The target is a DUF3168 domain-containing protein from Pseudonocardiaceae.

Target sequence: MRTVSEAAQQIETALKTVDKLRLYQLDDDDIDPPGLVLGPPQLTWDGYGPAPTTATFLVFLVVAVDERALERLWQFVGPVAAALDTVQDAVVQSADPGAYPAGSQNLPCYSLSVEVSL

Starting binder sequence: DEELIKALVMVQMFLVNEGAYDAEMEALYDQLVDAIDESKEAAEEAHQNFLNEIEKKGVTIPEDMYNDLKEQMEDFLN

In silico complex, binder last:
Amino acid sequence: MRTVSEAAQQIETALKTVDKLRLYQLDDDDIDPPGLVLGPPQLTWDGYGPAPTTATFLVFLVVAVDERALERLWQFVGPVAAALDTVQDAVVQSADPGAYPAGSQNLPCYSLSVEVSL
Amino acid sequence: DEELIKALVMVQMFLVNEGAYDAEMEALYDQLVDAIDESKEAAEEAHQNFLNEIEKKGVTIPEDMYNDLKEQMEDFLN
């Protein structure tokens, strides 16, 4: 059993191992793509106790906007998912293409959903 | 043409999310990108080919994305 804070740190540590991708937090102002943004988790109670039993994190993989953005996203998604897979009882549920608002611009992104059993 | 590429990339990402970005769409995307660097006439034709294939696949682009791409293409052509 682990706390939400411990799970977040383990996710953060794993993401920091991904080569060429700098890790940011959701409230960071100056994202220099390509990079990763770690958002706060959605918490779920599957049991009857007061502590949450599941944390689902969103990890945003963002790249610079240009004609090859999708190619770069596809090159990075695998390594990011592999790093997340090293976290105990963590499962990458999905990776969805989209846009990440970064100040005055939208960056092409994949949003990875990572479910962690606490 | 930077704004045009941005609008085009956003449509590309949408098509991927819809499961509609196959080899045919990729080829038309690449042709449009190349045509934008070649001439306004080539870009206009490639743009129409790109939109026609989306329609053929039965995919509806969100109105704001469609309008943004349309506006950026019009600006590029004028």
């Amino acid at each position: 059993m682990r706390t939400v804070s411990e799970a977040a740190q383990q996710i953060e540590t794993a993401l920091k191992t991904v080569d060429k991708l700098r890790l940011y937090q959701l409230d960071d102002d100056d994202i220099d793509p390509p990079g990763l943004v770690l958002g706060p988790p959605q918490l779920t109670w599957d049991g009857y106790g007061p502590a949450p039993t599941t944390a689902t994190f969103l990890v945003f993989l963002v790249v610079a906007v240009d004609e090859r953005a999708l190619e770069r996203l596809w090159q990075f998604v695998g390594p990011v998912a592999a790093a997340l897979d090293t976290v105990q009882d963590a499962v990458v549920q999905s990776a969805d293409p989209g846009a990440y608002p970064a100040g005055s611009q939208n960056l092409p992104c994949y949003s990875l959903s990572v479910e962690v059993s606490l | 043409d930077e704004e045009l590429i941005k609008a085009l990339v956003m449509v590309q990402m949408f098509l991927v999310n819809e499961g509609a970005y196959d080899a045919e769409m990729e080829a038309l995307y690449d042709q449009l990108v190349d045509a934008i660097d070649e001439s306004k006439e080539a870009a206009e034709e490639a743009h129409q080919n790109f939109l026609n294939e989306i329609e053929k696949k039965g995919v509806t682009i969100p109105e704001d994305m469609y309008n943004d791409l349309k506006e950026q293409m019009e600006d590029f052509l004028n």

Every structure and every effect on binding that follows is a computed prediction, presumably a reasonable guess, but never a measurement.

We began with leucine in place of the binder's Val16, which rested against the target's Leu70 and Pro97 from the first helix. Here was the call: predicted binding was flat. Leucine reached the same partners, so this greasy patch apparently tolerated the extra carbon without rewarding it. The starting design remained the parent, our best design so far.

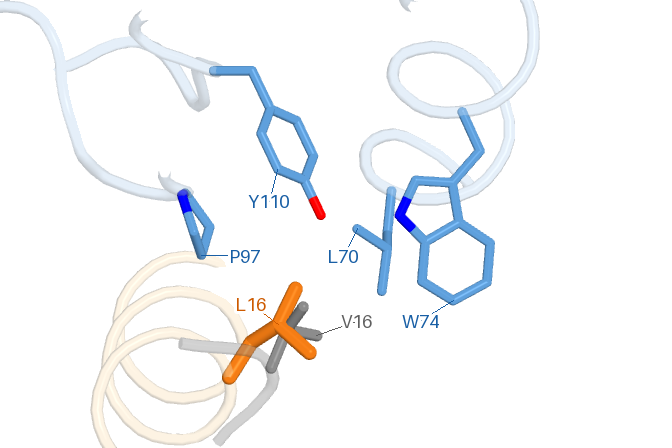
Leucine (orange) in place of the binder's Val16 (gray), with target residues Leu70, Trp74, Pro97 and Tyr110 in blue. Throughout, dashed lines are the polar contacts of just the one model drawn; a bond that most other predictions lack is treated as absent in the text.

Round two put serine in place of Tyr21, a binder loop residue lying against the target's Leu70. With this substitution, binding was likely to be far poorer. No reliable bound arrangement emerged, perhaps because serine was too small to cover that leucine as the ring had. We kept tyrosine.

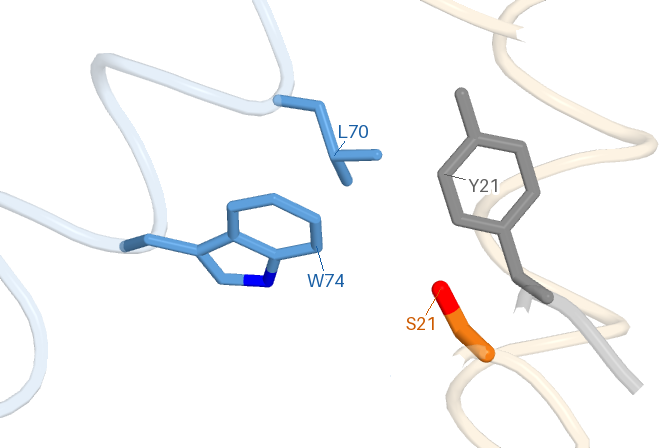
Serine in place of Tyr21, with the target's Leu70 and Trp74.

Next came isoleucine in place of Thr60, in a binder loop with no consistent contact with the target. The variant showed essentially unchanged predicted binding. Isoleucine found no lasting partner either, presumably being too far from the interface to matter, and the parent stood.

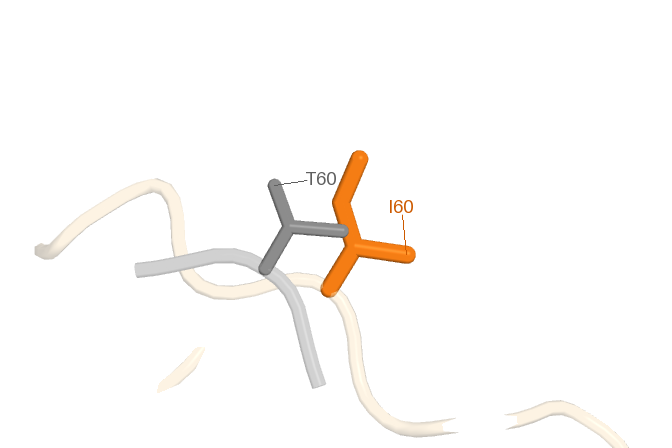
Isoleucine in place of Thr60, with no target residue near enough to draw.

Round four tried asparagine in place of Ile5, which leaned from the binder's first helix onto the target's Asp66 and Glu67. The prediction was that binding went sharply down, and the complex could no longer be modelled with confidence. Although those partners are acidic, isoleucine probably supplied useful nonpolar packing against their carbon atoms, and asparagine is also less suited to a helix. Isoleucine stayed.

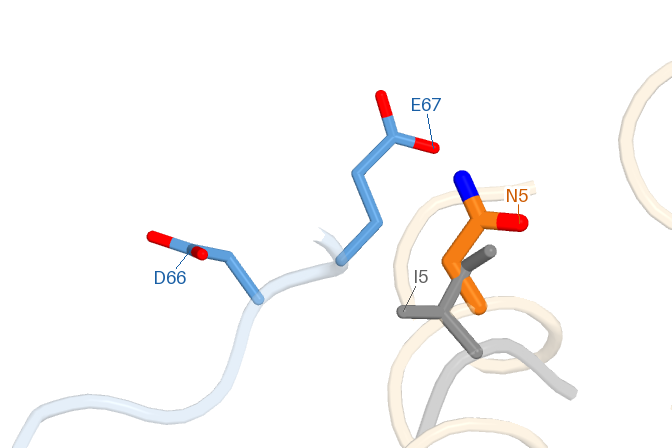
Asparagine in place of Ile5, with the target's Asp66 and Glu67.

Then we had serine in place of Asn17, a first-helix residue that sat against the target's Pro97. With serine there, binding was expected to be better, and this became the parent. Serine only grazed Pro97, while the binder's Val9 picked up the target's Asp66 and its Met10 lost its packing against Pro108. A smaller side chain may have let the helix settle differently, though the contacts alone did not explain the gain.

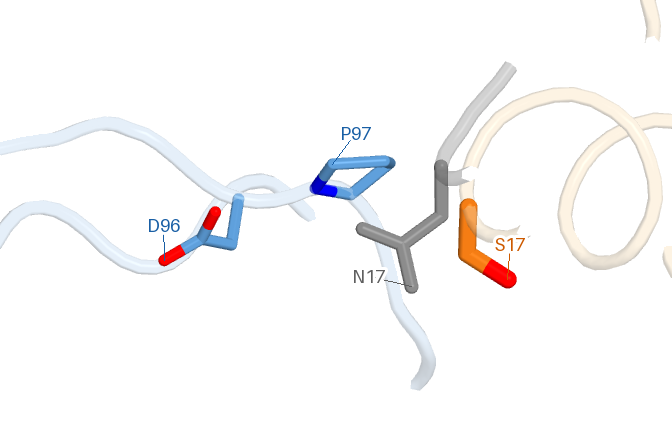
Serine in place of Asn17, with the target's Asp96 and Pro97.

Round six put phenylalanine in place of Tyr21, the loop residue on the target's Leu70. This variant showed reduced binding in the prediction, and was set aside. The ring still met Leu70, so the contacts offered no explanation. Tyrosine's hydroxyl, the only difference, may have suited a partly exposed position.

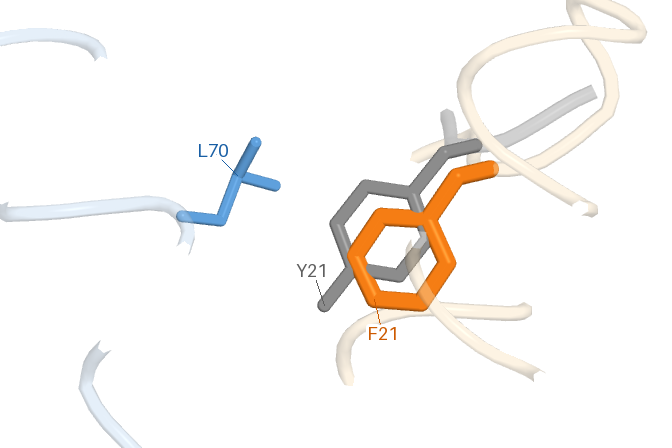
Phenylalanine in place of Tyr21, with the target's Leu70.

On the binder's second helix, we tried tryptophan in place of Tyr29, which hydrogen-bonded to the backbone of the target's Glu67. The computed verdict was that binding went up. Tryptophan lay against Glu67 without that bond, suggesting that a broader ring covering this target loop more than made up the loss. Trp29 joined Ser17 in the parent.

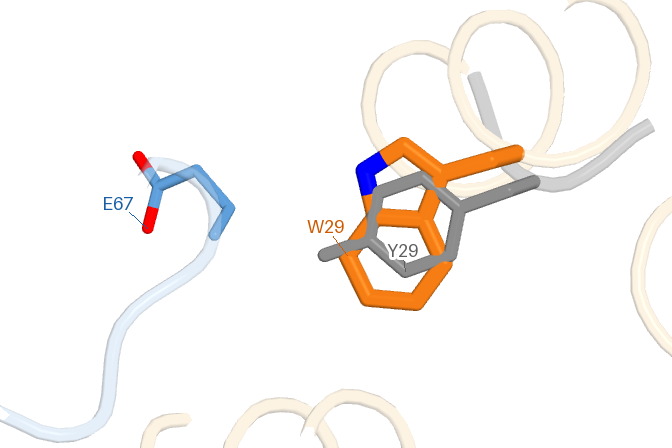
Tryptophan in place of Tyr29, with the target's Glu67.

Round eight brought leucine in place of Met10, on the first helix, which at this stage only brushed the target's Val65, Ala99 and Asn106. With that change, binding was likely to be poorer. Leucine kept just a light touch on Asn106, although the binder's Met13 gained contact with Leu70. The shorter, branched side chain probably reached less well across the target's surface, and we kept methionine.

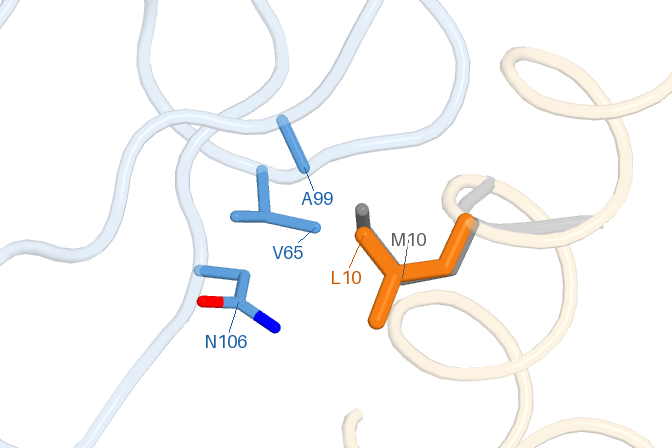
Leucine in place of Met10, with the target's Val65, Ala99 and Asn106.

One residue back, we tried methionine in place of Val9, which nestled against the target's Val65 and Asp66. The variant showed greatly reduced predicted binding, so valine stayed. Methionine touched Val65, Ala69 and Pro108, and its binder neighbors changed partners too: Met10 gained Ala99, Tyr21 gained Trp74, and Met13 gained Leu70 but lost Pro108. The longer side chain may have pushed the helix out of its preferred seat. Notice that new contacts need not mean a better fit.

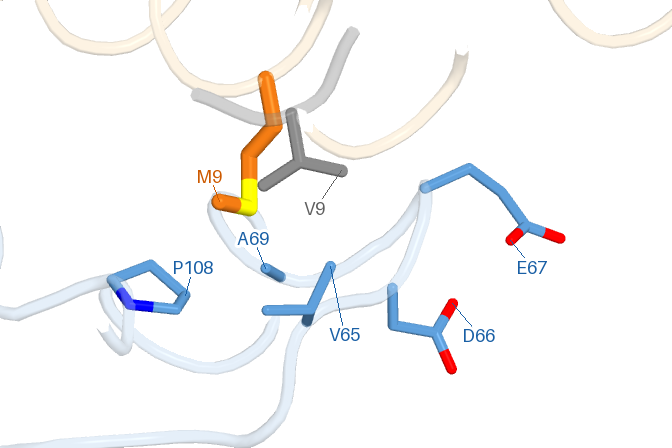
Methionine in place of Val9, with the target's Val65, Asp66, Glu67, Ala69 and Pro108.

Round ten returned to phenylalanine in place of Tyr21, still against the target's Leu70, but now in a parent carrying Trp29. The call was that predicted binding went down. Contact with Leu70 again survived, and tyrosine again stayed. Together with the serine result, this suggested that the position favored both the ring and its hydroxyl.

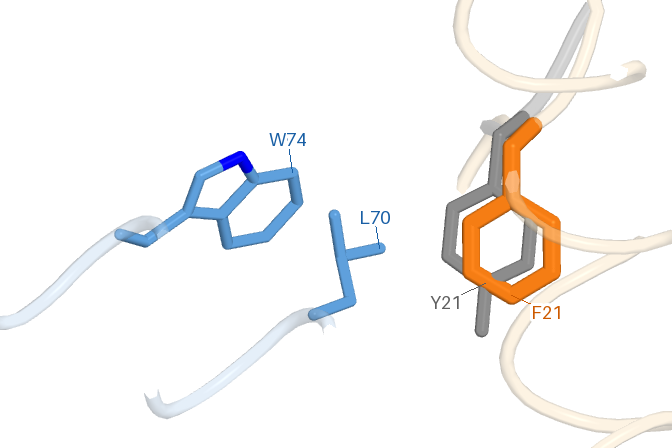
Phenylalanine in place of Tyr21, with the target's Leu70 and Trp74.

Next was histidine in place of Lys6, which lay against the target's Val65 from the first helix. Given this substitution, binding was expected to be better. Histidine held on to Val65 and added a hydrogen bond to the backbone of the target's Asn106. The binder's Trp29 also gained a bond to the Glu67 backbone, while Ile5 lost Glu67 and Val9 lost Asp66. A ring able to pack and hydrogen-bond at once plausibly suited this spot, and His6 entered the parent.

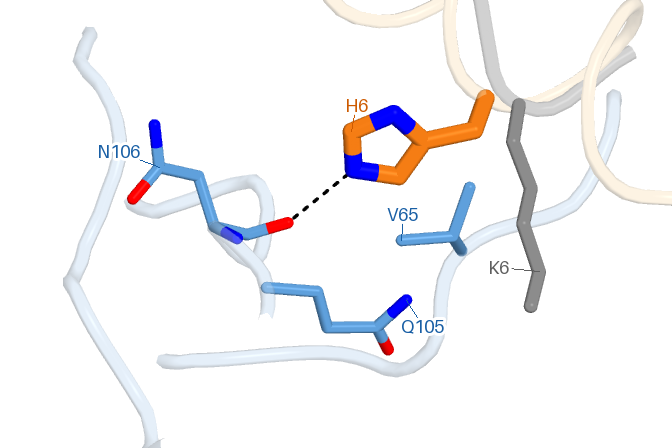
Histidine in place of Lys6, with the target's Val65, Gln105 and Asn106.

Round twelve put isoleucine in place of Met10, which by now sat snugly against the target's Asn106 and Pro108. The variant showed much weaker binding in the model and was dropped. Isoleucine merely skimmed Ala99 and Asn106, and the bond from the binder's His6 to Asn106 disappeared. As with leucine, branching seemed a poor exchange for methionine's flexible reach.

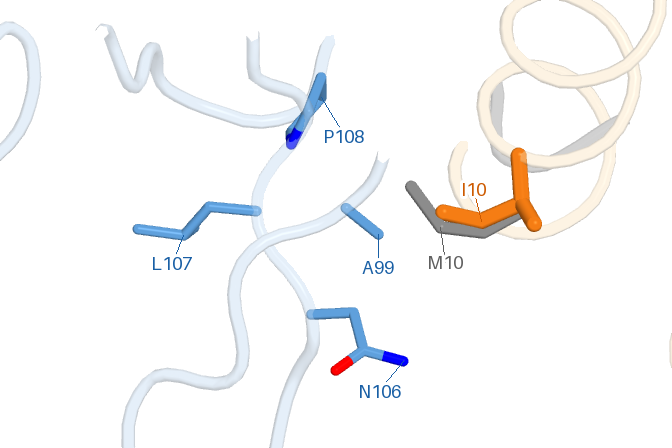
Isoleucine in place of Met10, with the target's Ala99, Asn106, Leu107 and Pro108.

A turn along the helix, we tried serine in place of Met13, which was tucked among the target's Leu70, Leu73, Pro97, Pro108 and Tyr110. Here the forecast was that binding fell steeply, with no trustworthy placement of the binder. A small polar side chain presumably left this hydrophobic pocket unfilled. Methionine remained.

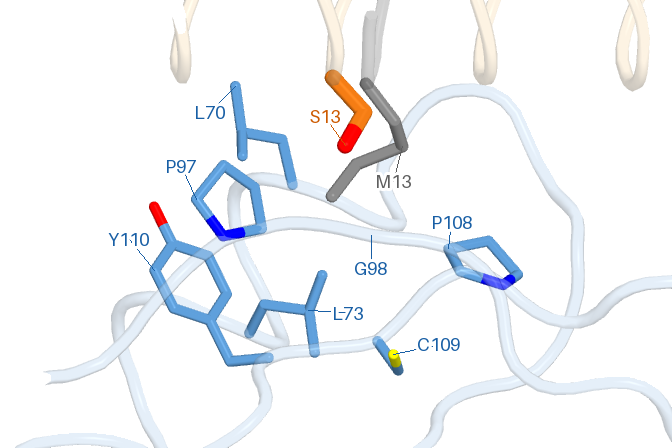
Serine in place of Met13, with the target's Leu70, Leu73, Pro97, Gly98, Pro108, Cys109 and Tyr110.

Round fourteen put glutamate in place of His6, which touched the target's Val65 and bonded to its Asn106 backbone. With glutamate, binding was likely to be poorer, so histidine stayed. The Val65 contact remained but the hydrogen bond went. Lysine had lacked it too, which supported the idea that this bond contributed to histidine's advantage.

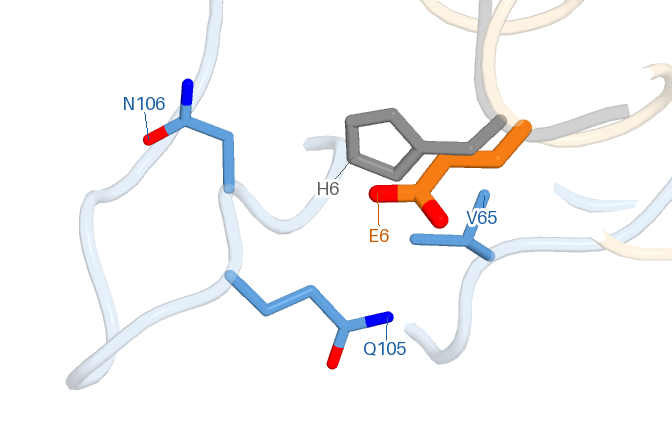
Glutamate in place of His6, with the target's Val65, Gln105 and Asn106.

Then came methionine in place of Gln12, another first-helix residue against the target's Leu70. This variant showed strongly reduced predicted binding, and we kept glutamine. Methionine still touched Leu70, so the contacts left the drop unexplained. Possibly a polar tip was better suited to the edge of the hydrophobic patch.

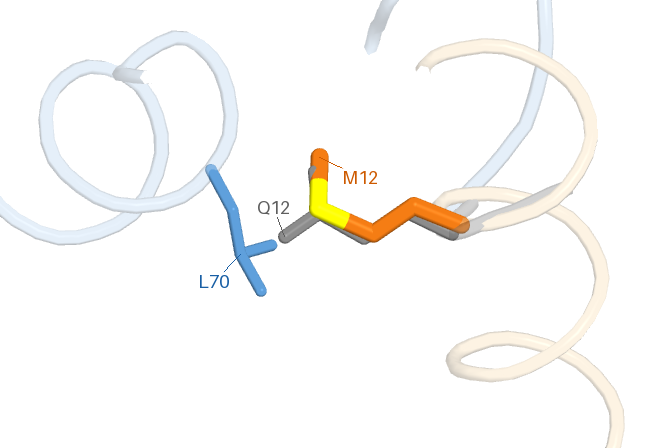
Methionine in place of Gln12, with the target's Leu70.

Round sixteen tried isoleucine in place of Val33, which met the target's Glu67 from the second helix. The call for this one was that predicted binding stayed level. Isoleucine made the same contact, its added carbon apparently finding nothing more to do, and the parent was unchanged.

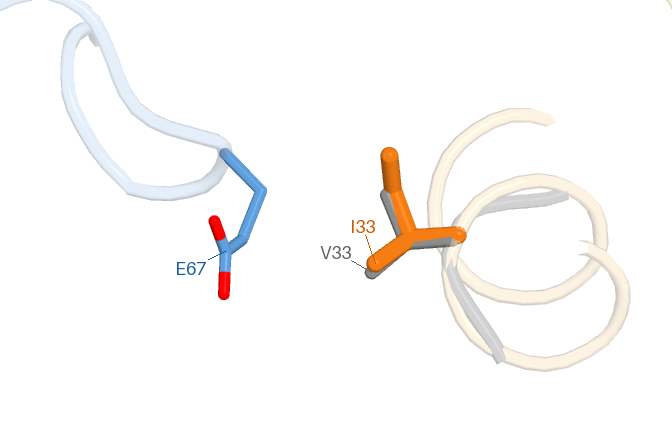
Isoleucine in place of Val33, with the target's Glu67.

The best design overall therefore carried His6, Ser17 and Trp29. It was predicted to bind far better than the starting design, with a confidently modelled interface.

Final binder sequence: DEELIHALVMVQMFLVSEGAYDAEMEALWDQLVDAIDESKEAAEEAHQNFLNEIEKKGVTIPEDMYNDLKEQMEDFLN

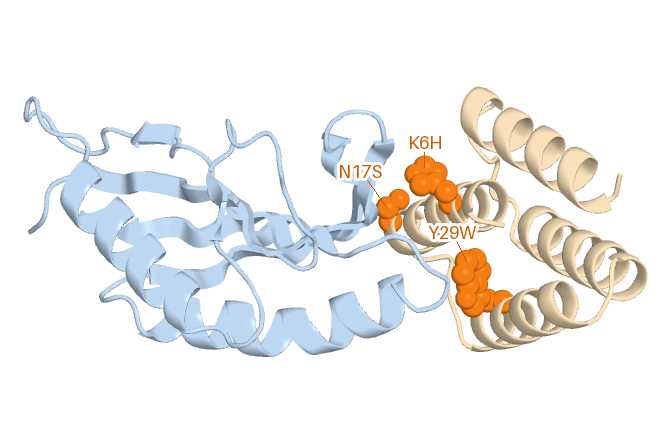
The final complex, with the target in pale blue, the binder in pale orange and the substituted side chains as orange spheres.

So what does this target want? The predictions favored a binder helix that set a long hydrophobic side chain, Met13, into the pocket formed by the target's Leu70, Leu73, Pro97, Pro108 and Tyr110. Around Leu70 they favored glutamine at binder position 12, valine or leucine at 16, and tyrosine at 21, which finally also reached Trp74. Beside Pro97, small serine did better than asparagine at 17.

Toward the target's Val65, Asn106 and Pro108, the preferred binder residues were compact valine at 9, unbranched methionine at 10, and histidine at 6 for its hydrogen bond to the target backbone. The acidic Asp66 and Glu67 were best covered by largely nonpolar side chains: isoleucine at 5, tryptophan at 29, and valine or isoleucine at 33.

The predictions argued against small polar residues at 5, 13 and 21, extra length at 9, branching at 10, glutamate at 6, and giving up the polar groups of Gln12 or Tyr21. Adding hydrophobic bulk was no general recipe here, since the modelled gains seemed to come from matching each side chain's shape and polarity to its own patch of the target.